User: What is the target?

Expert: A Bacillales protein containing a cyanophage baseplate Pam3 plug gp18 domain, possibly represented by that domain alone.

User: Here is its sequence: MGRVIEIKKNMIPYRFEIVLCSELFSFLVDYNAVSDSFSVDLYKDQELIVSGEQLVYGSPLFADFSDTRLPSVDLIPCDEANNETVVTWSNLSESVFLFVVEKDGAL

And the starting nanobody: EVQLVESGGGVVQPGGSLRLSCVASRIISSSFIIAWYRQTPGNQRDWLATILRNGIVKYADSVKGRFTVSRDNAKNTVYLQMNSLRPEDTALYYCRDLLRDYWGQGTLVTVSS

Predicted complex (target, then binder):
């Protein structure tokens, strides 16, 4: 495993670009202090694909969407030590990171 | 290398139940985050559930309430209990550690009348 997406929480709200599966995507990252939760908006080719997707520990982003424009990887918030259970302001980019999980392989 | 081996697949009628096993070839370290996936021909593997070493389980909406994941650390085994099976659950089922980049052979589940 290896690849993580770094969230620069002190710059939130902000937008960054990243290449996933050889395709360019743009993420807009936001934080809700009332619920202590993070969200992302996903763009491809300047088009908004998904709005307000919450970072949920152990669950892939966009898991409940069926859009062919979505990146062909799972993006999962978790920590390597497996000691956390939620994503919070205090643990994101400290112990909890957004891991890239490859899903290659048609039958 | 640690390998995870899926077993327990088979043919079952709609509404039936089946339990899959995911057995590690070595003692699973406390850092393992095990997930279940499934794959139909011509498609990517779809995430179903993640079990953390502390026993918390996250489920995809498509299986929530029908599938249950459990772990037996003494046997280095993670289970997927599948109830109320539907024809659309027909797939090759895989388990993996989310932090390691490998896939096993999977175990085939066929739900047909």
């Amino acid at each position: 495993m290896g690849r993580v997406i770094e969230i620069k929480k002190n710059m939130i709200p902000y937008r960054f670009e990243i290449v996933l599966c050889s395709e360019l995507f743009s993420f807009l990252v936001d934080y809700n202090a009332v619920s202590d939760s993070f969200s992302v908006d996903l763009y491809k080719d300047q088009e908004l694909i998904v709005s307000g997707e919450q970072l949920v520990y152990g669950s892939p982003l966009f898991a409940d969407f069926s859009d062919t424009r979505l990146p062909s990887v799972d993006l999962i918030p978790c920590d390597e030590a497996n000691n956390e259970t939620v994503v919070t302001w205090s643990n994101l980019s400290e112990s909890v990171f957004l891991f890239v999980v490859e899903k290659d392989g048609a039958l | 290398e640690v390998q995870l081996v899926e077993s327990g697949g088979g043919v079952v009628q709609p509404g039936g139940s089946l339990r899959l096993s995911c057995v590690a070839s070595r003692i699973i370290s406390s850092s393992f985050i095990i997930a279940w996936y499934r794959q139909t021909p011509g498609n990517q593997r779809d995430w179903l559930a993640t079990i953390l070493r502390n026993g918390i389980v996250k489920y995809a909406d498509s299986v929530k309430g029908r599938f249950t994941v459990s772990r037996d650390n003494a046997k280095n085994t993670v289970y997927l209990q599948m109830n109320s099976l539907r024809p659309e659950d027909t797939a090759l089922y895989y388990c993996r550690d989310l932090l390691r980049d490998y896939w096993g052979q999977g175990t085939l589940v066929t739900v047909s009348s």

Where is the site?

Expert: It spans target loops around Tyr57 and Asn82 and strand residues including Asp74, Ile76 and Val101. Numbering is sequential along each chain, and all mutations are in the nanobody. Every structure and binding outcome here is computed, not measured.

User: CDR3's Arg100 has no steady target contact. Is the R100F variant predicted to be the better binder?

Expert: No, far worse, with no reliable pose. The contacts don't explain it, though a bulky aromatic ring may suit this loop poorly.

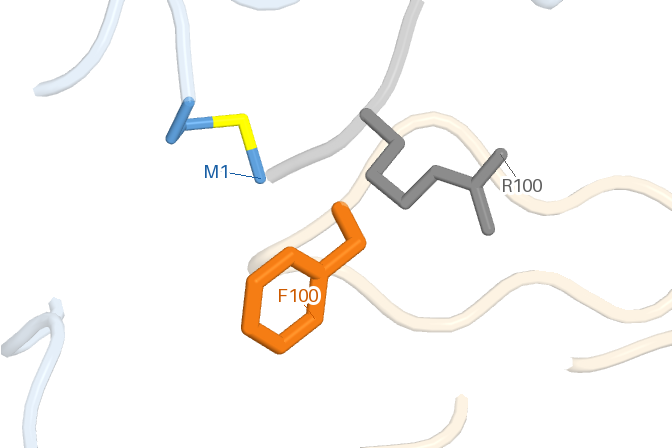
R100F near target Met1, with the old side chain gray, the new one orange and target residues blue. In every panel, a dashed line is a polar contact in that particular model; only those that persist from model to model count as bonds in the text.

User: CDR2's Arg53 hydrogen-bonds to target Asn82 and Asn83, while CDR3's Leu99 rests against target Glu80 and Phe99. Suppose R53K and L99Y were present. Would binding be poorer?

Expert: Yes, predicted much poorer, and the docking becomes uncertain. Lysine may not reproduce arginine's hydrogen bonds, or tyrosine may be too large.

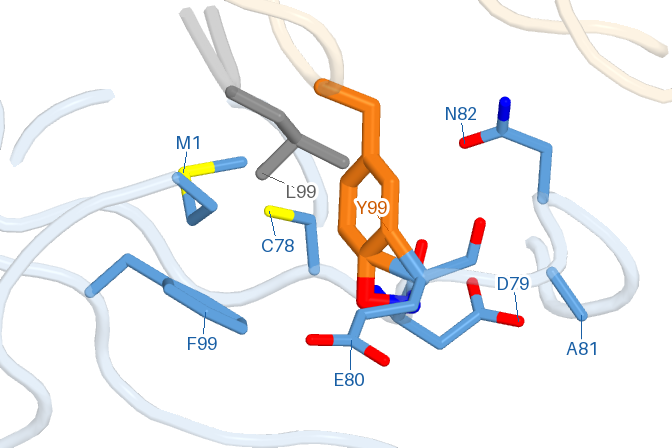
L99Y near target Cys78, Glu80 and Phe99.

User: In CDR1, Ser30 grazes target Ala81 and Asn82, and Ile33 lies against target Cys78 and Asn82. Does binding survive S30L with I33N intact?

Expert: No, it weakens sharply in the prediction, leaving no dependable pose. Polar asparagine plausibly loses hydrophobic packing, though S30L may contribute.

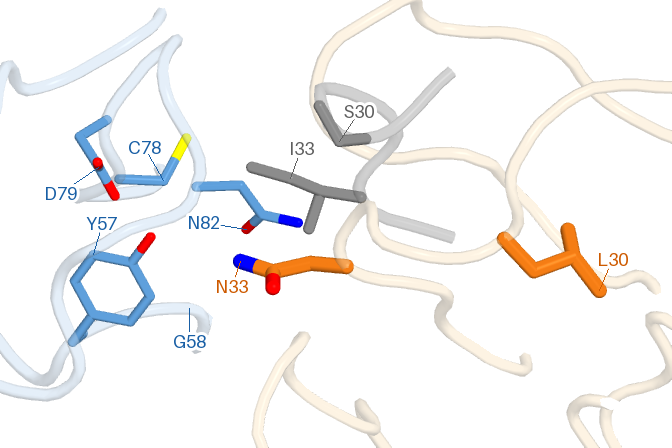
S30L and I33N near target Tyr57, Cys78 and Asn82.

User: CDR2's Leu52 leans on target Tyr57, and CDR3's Arg96 brushes target Val101 and Glu102. Do L52W and R96S make the nanobody stickier?

Expert: No, predicted far less sticky, without a convincing placement. Tryptophan may crowd the interface, or the arginine may matter on this acidic surface.

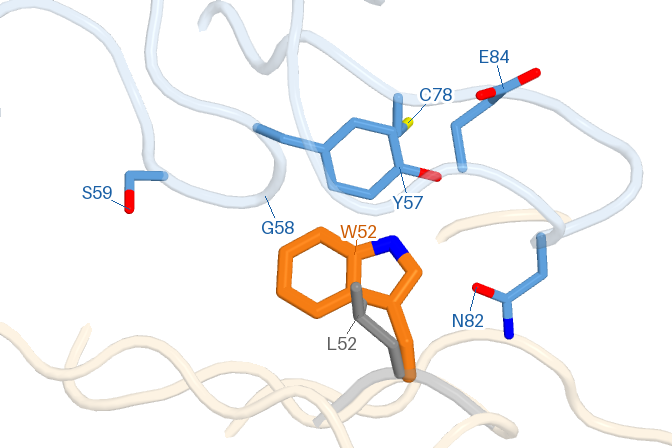
L52W, overlaid on the earlier pose, near target Tyr57 and Gly58.

User: CDR2's Lys58 skims the target from Val56 to Ser59. What's the likely effect of K58R?

Expert: A predicted gain in binding, making this the working design. Arg58 meets target Val56 and hydrogen-bonds to the target's Tyr57 backbone. Its longer reach and broad guanidinium group probably suit the loop's exposed carbonyls.

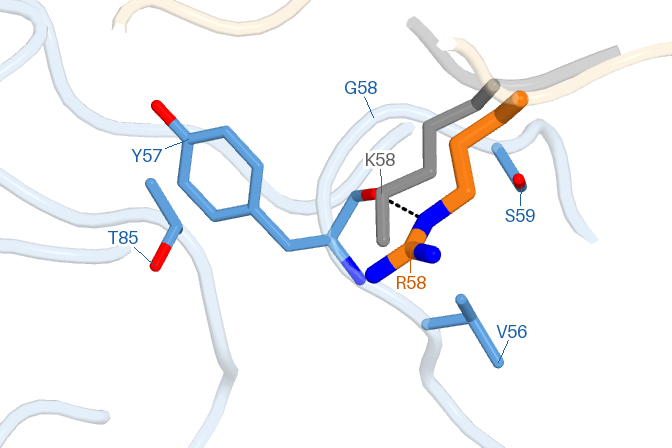
K58R beside target Val56, Tyr57 and Thr85.

User: Leu52 now touches target Tyr57 and Thr85, and Arg53 engages target Asn82 and Asn83. Do L52A and R53L reduce binding?

Expert: Yes, greatly, the prediction says, and no trustworthy pose emerges. Alanine offers less packing surface and leucine's side chain cannot hydrogen-bond, so either could be responsible.

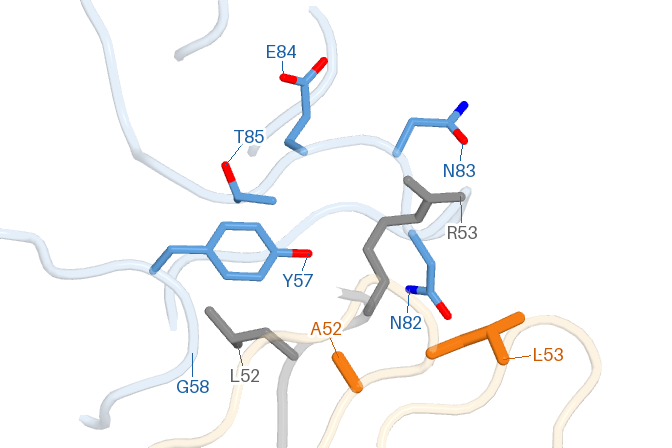
L52A and R53L near target Tyr57, Asn82 and Asn83.

User: CDR2's Thr50 sits against target Gly58 and hydrogen-bonds to its backbone. Is a variant combining T50N with L52H, at the Tyr57 contact, predicted to bind better?

Expert: No, far worse, and in a different pose. His52 touches target Pro60 and hydrogen-bonds to target Asp74, while Asn50 makes only glancing contact. These polar replacements apparently fit the original patch poorly.

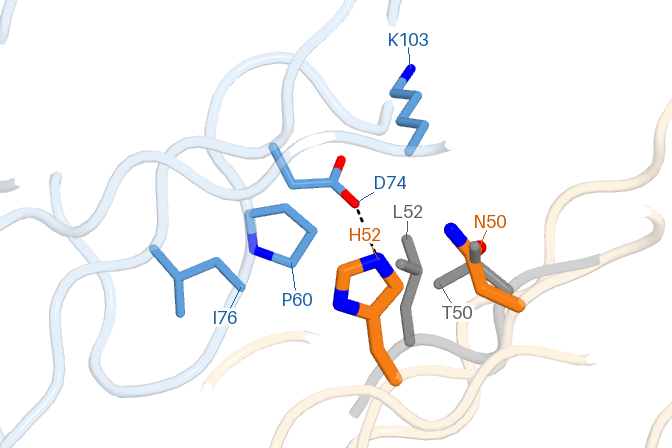
T50N and L52H near target Pro60 and Asp74, with the earlier binder overlaid.

User: Suppose T50H alone altered that contact with target Gly58. Would the nanobody be a poorer binder?

Expert: Yes, a much poorer one in the model, with its position unresolved. So close to the target backbone, there is probably room for a small hydroxyl-bearing side chain but not a ring.

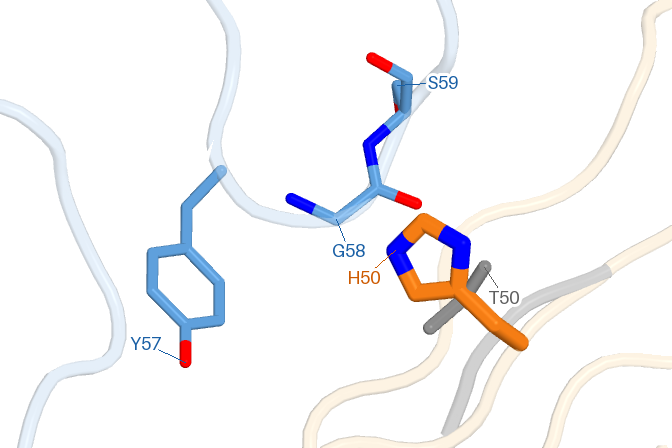
T50H, overlaid on the earlier pose, beside target Gly58.

User: CDR1's Ser29 makes no lasting contact, and CDR3's Asp101 just reaches target Glu102. Does binding survive S29V with D101N?

Expert: Yes, and it is predicted to improve, so both join the working design. Val29 stays clear of the target, while Asn101 contacts target Val101 and hydrogen-bonds to the target's Glu102 backbone. Removing a negative charge near target Glu102 and Asp104 plausibly helps, though neither mutation is tested alone.

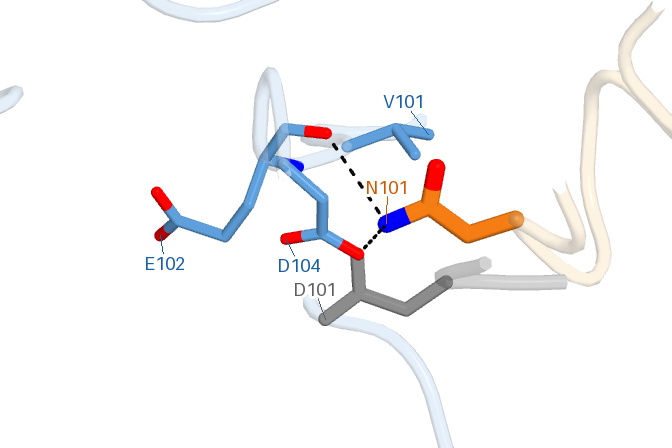
D101N near target Val101, Glu102 and Asp104, with the earlier binder overlaid.

User: CDR3's Leu98 rests on target Ile76, and Arg100 now hydrogen-bonds to target Glu80 and Asn82. Do L98I and R100G make it stickier?

Expert: No, predicted about equally sticky, so neither is kept. Ile98 still meets target Ile76, while Gly100 loses the hydrogen bonds. The arginine seems dispensable, suggesting the earlier trouble came from adding phenylalanine.

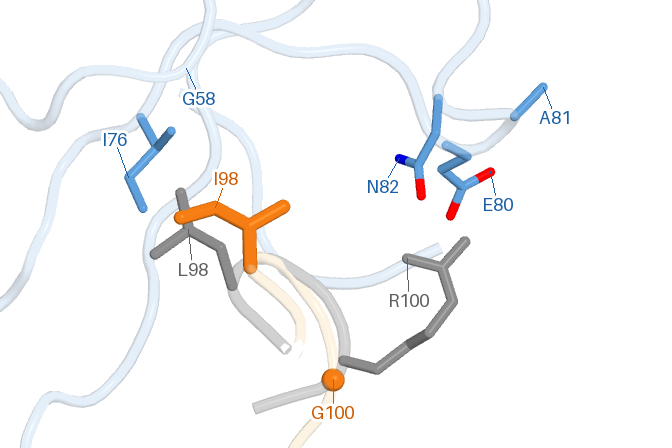
L98I and R100G near target Ile76, Glu80 and Asn82.

User: Arg58 hydrogen-bonds to the backbone of target Tyr57 and Thr85. Arg96 now binds the target's Glu102 backbone and forms a salt bridge with target Asp74. What's the likely effect of R58V with R96N?

Expert: A predicted loss in binding. Val58 only brushes the target, Asn96 has no steady partner, and nanobody Tyr37 loses its hydrogen bond to target Asp74. Both replacements probably lack the necessary reach, and their shares can't be separated.

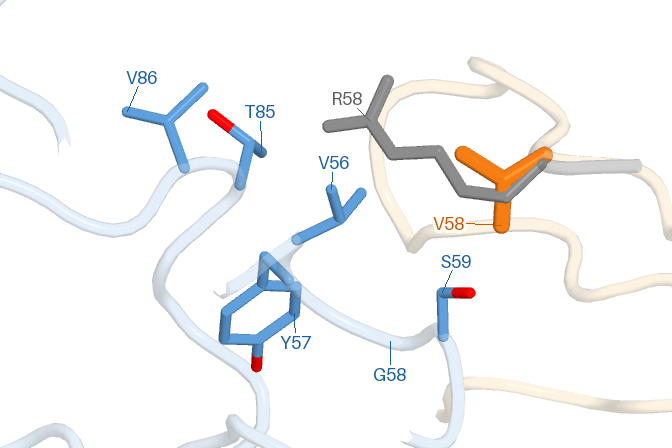
R58V beside target Val56, Tyr57 and Thr85.

User: Ile33 now touches target Tyr57 and Asn82, and Leu98 touches target Ile76. Do I33L and L98M reduce binding?

Expert: No, they increase predicted binding and enter the working design. Leu33 nestles against target Tyr57 and Cys78, while Met98 spans target Pro60 and Ile76. Together they probably fill this hydrophobic area more fully.

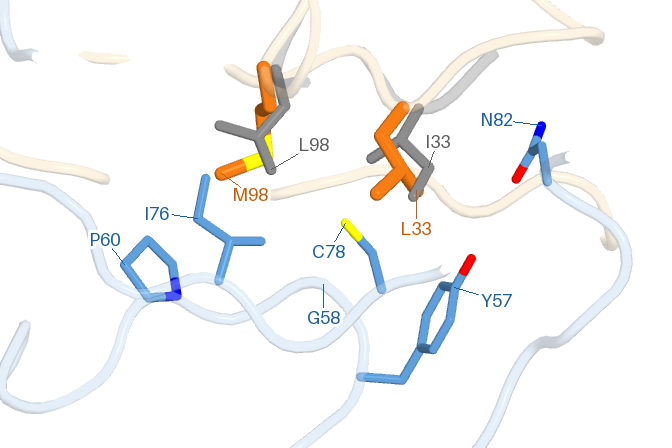
I33L and L98M among target Tyr57, Pro60, Ile76 and Cys78.

User: In CDR1, Ser31's backbone hydrogen-bonds to target Asn82, which Phe32 scarcely contacts. Is the variant with S31N and F32H predicted to be better?

Expert: No, comparable, and the working design stands. Asn31 keeps the bond, presumably because it needs no particular side chain, and His32 remains peripheral.

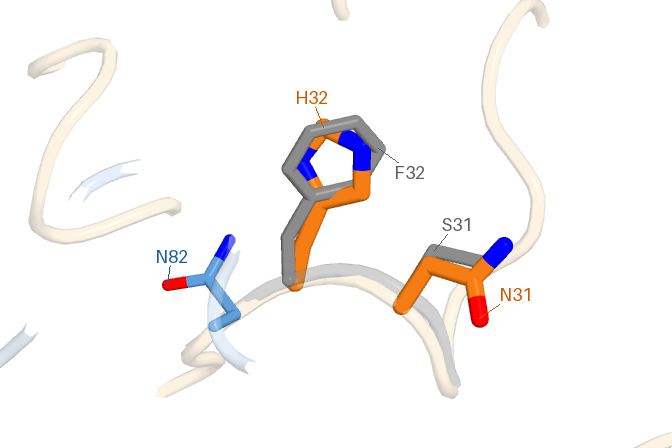
S31N and F32H beside target Asn82.

User: Suppose L33T replaced the leucine lying against target Tyr57 and Cys78. Would binding be poorer?

Expert: Yes, predicted far poorer. Thr33 hydrogen-bonds to target Asn82 but gives up that packing, and nanobody Asn101 loses contacts too. Like the earlier asparagine variant, this suggests the position needs a hydrophobic side chain.

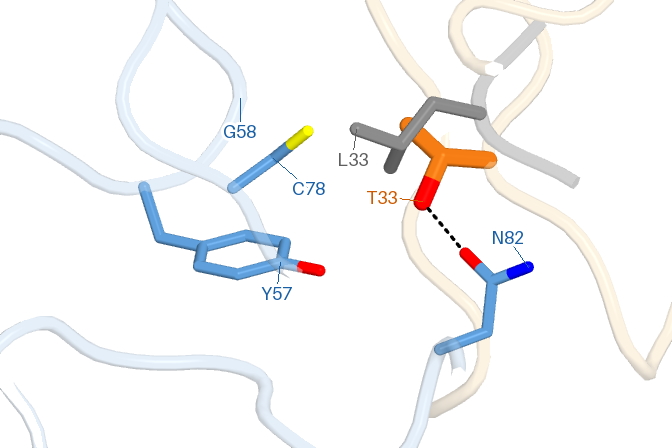
L33T near target Tyr57, Cys78 and Asn82.

User: Returning to Ser31 and Phe32 beside target Asn82, does binding survive S31K with F32K intact?

Expert: No, it is predicted to weaken. Both lysines only graze target Asn82, and the backbone bond from position 31 disappears. Adjacent positive charges may unsettle the loop, even though the target is acidic.

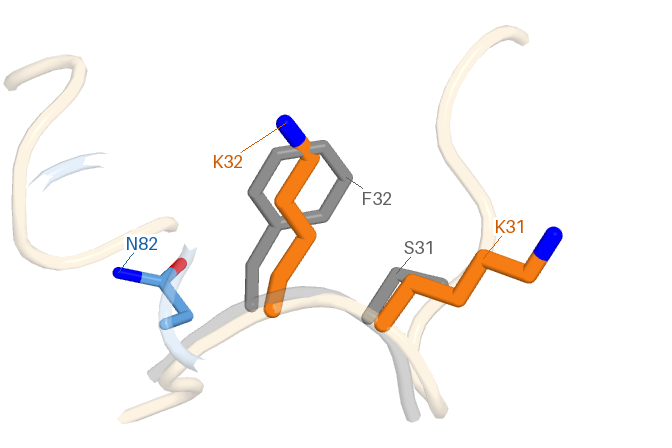
S31K and F32K beside target Asn82.

User: Leu33 contacts target Tyr57 and Cys78, while Asn101 touches target Val101 and hydrogen-bonds to target Glu102 and Asp104. Do L33I and N101A make the nanobody stickier?

Expert: No, less sticky in the prediction. Ile33 trades target Cys78 for Asn82, and Ala101 loses the hydrogen bonds. Either change could account for the decline.

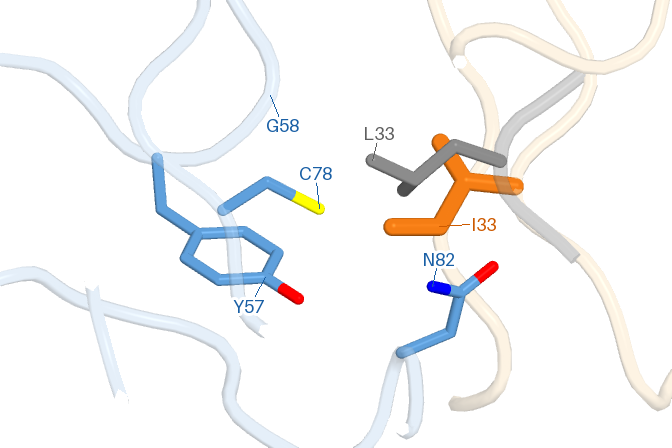
L33I near target Tyr57, Cys78 and Asn82.

User: Which design comes out best?

Expert: The one carrying S29V, I33L, K58R, L98M and D101N, predicted to bind far better than the start, with a confidently modelled interface.

Its sequence is: EVQLVESGGGVVQPGGSLRLSCVASRIIVSSFLIAWYRQTPGNQRDWLATILRNGIVRYADSVKGRFTVSRDNAKNTVYLQMNSLRPEDTALYYCRDMLRNYWGQGTLVTVSS

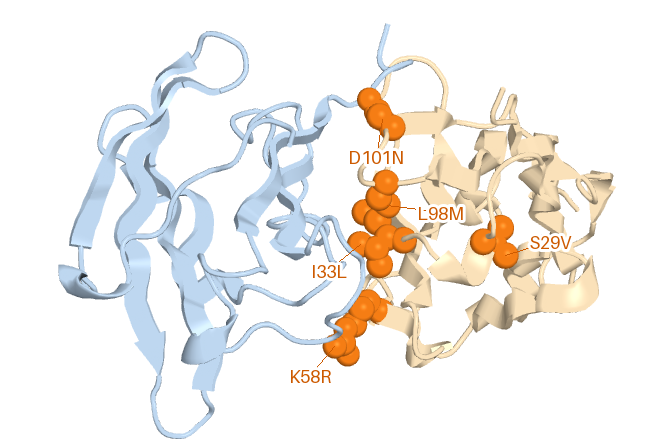
The whole complex, with the target pale blue, the nanobody pale orange and side chains differing from the start as orange spheres.

User: What does this target want from a binder?

Expert: The predictions favor medium-sized hydrophobic side chains over target Tyr57, Pro60, Ile76, Cys78 and Phe99, supplied by nanobody Leu33, Leu52, Met98 and Leu99. Around these they favor hydrogen-bond donors: compact Thr50 at target Gly58, Arg58 along the target's Tyr57 backbone, Arg53 at target Asn82 and Asn83, Arg96 at target Asp74, and neutral Asn101 by target Glu102 and Asp104. The framework's Tyr37, Gln44 and Trp47 add contacts, though no variant tests them.

Single mutations argue against threonine at nanobody position 33, histidine at 50 and phenylalanine at 100. With less certainty, paired mutations argue against replacing Leu52, Arg53 or Arg96, and against placing lysines at both 31 and 32.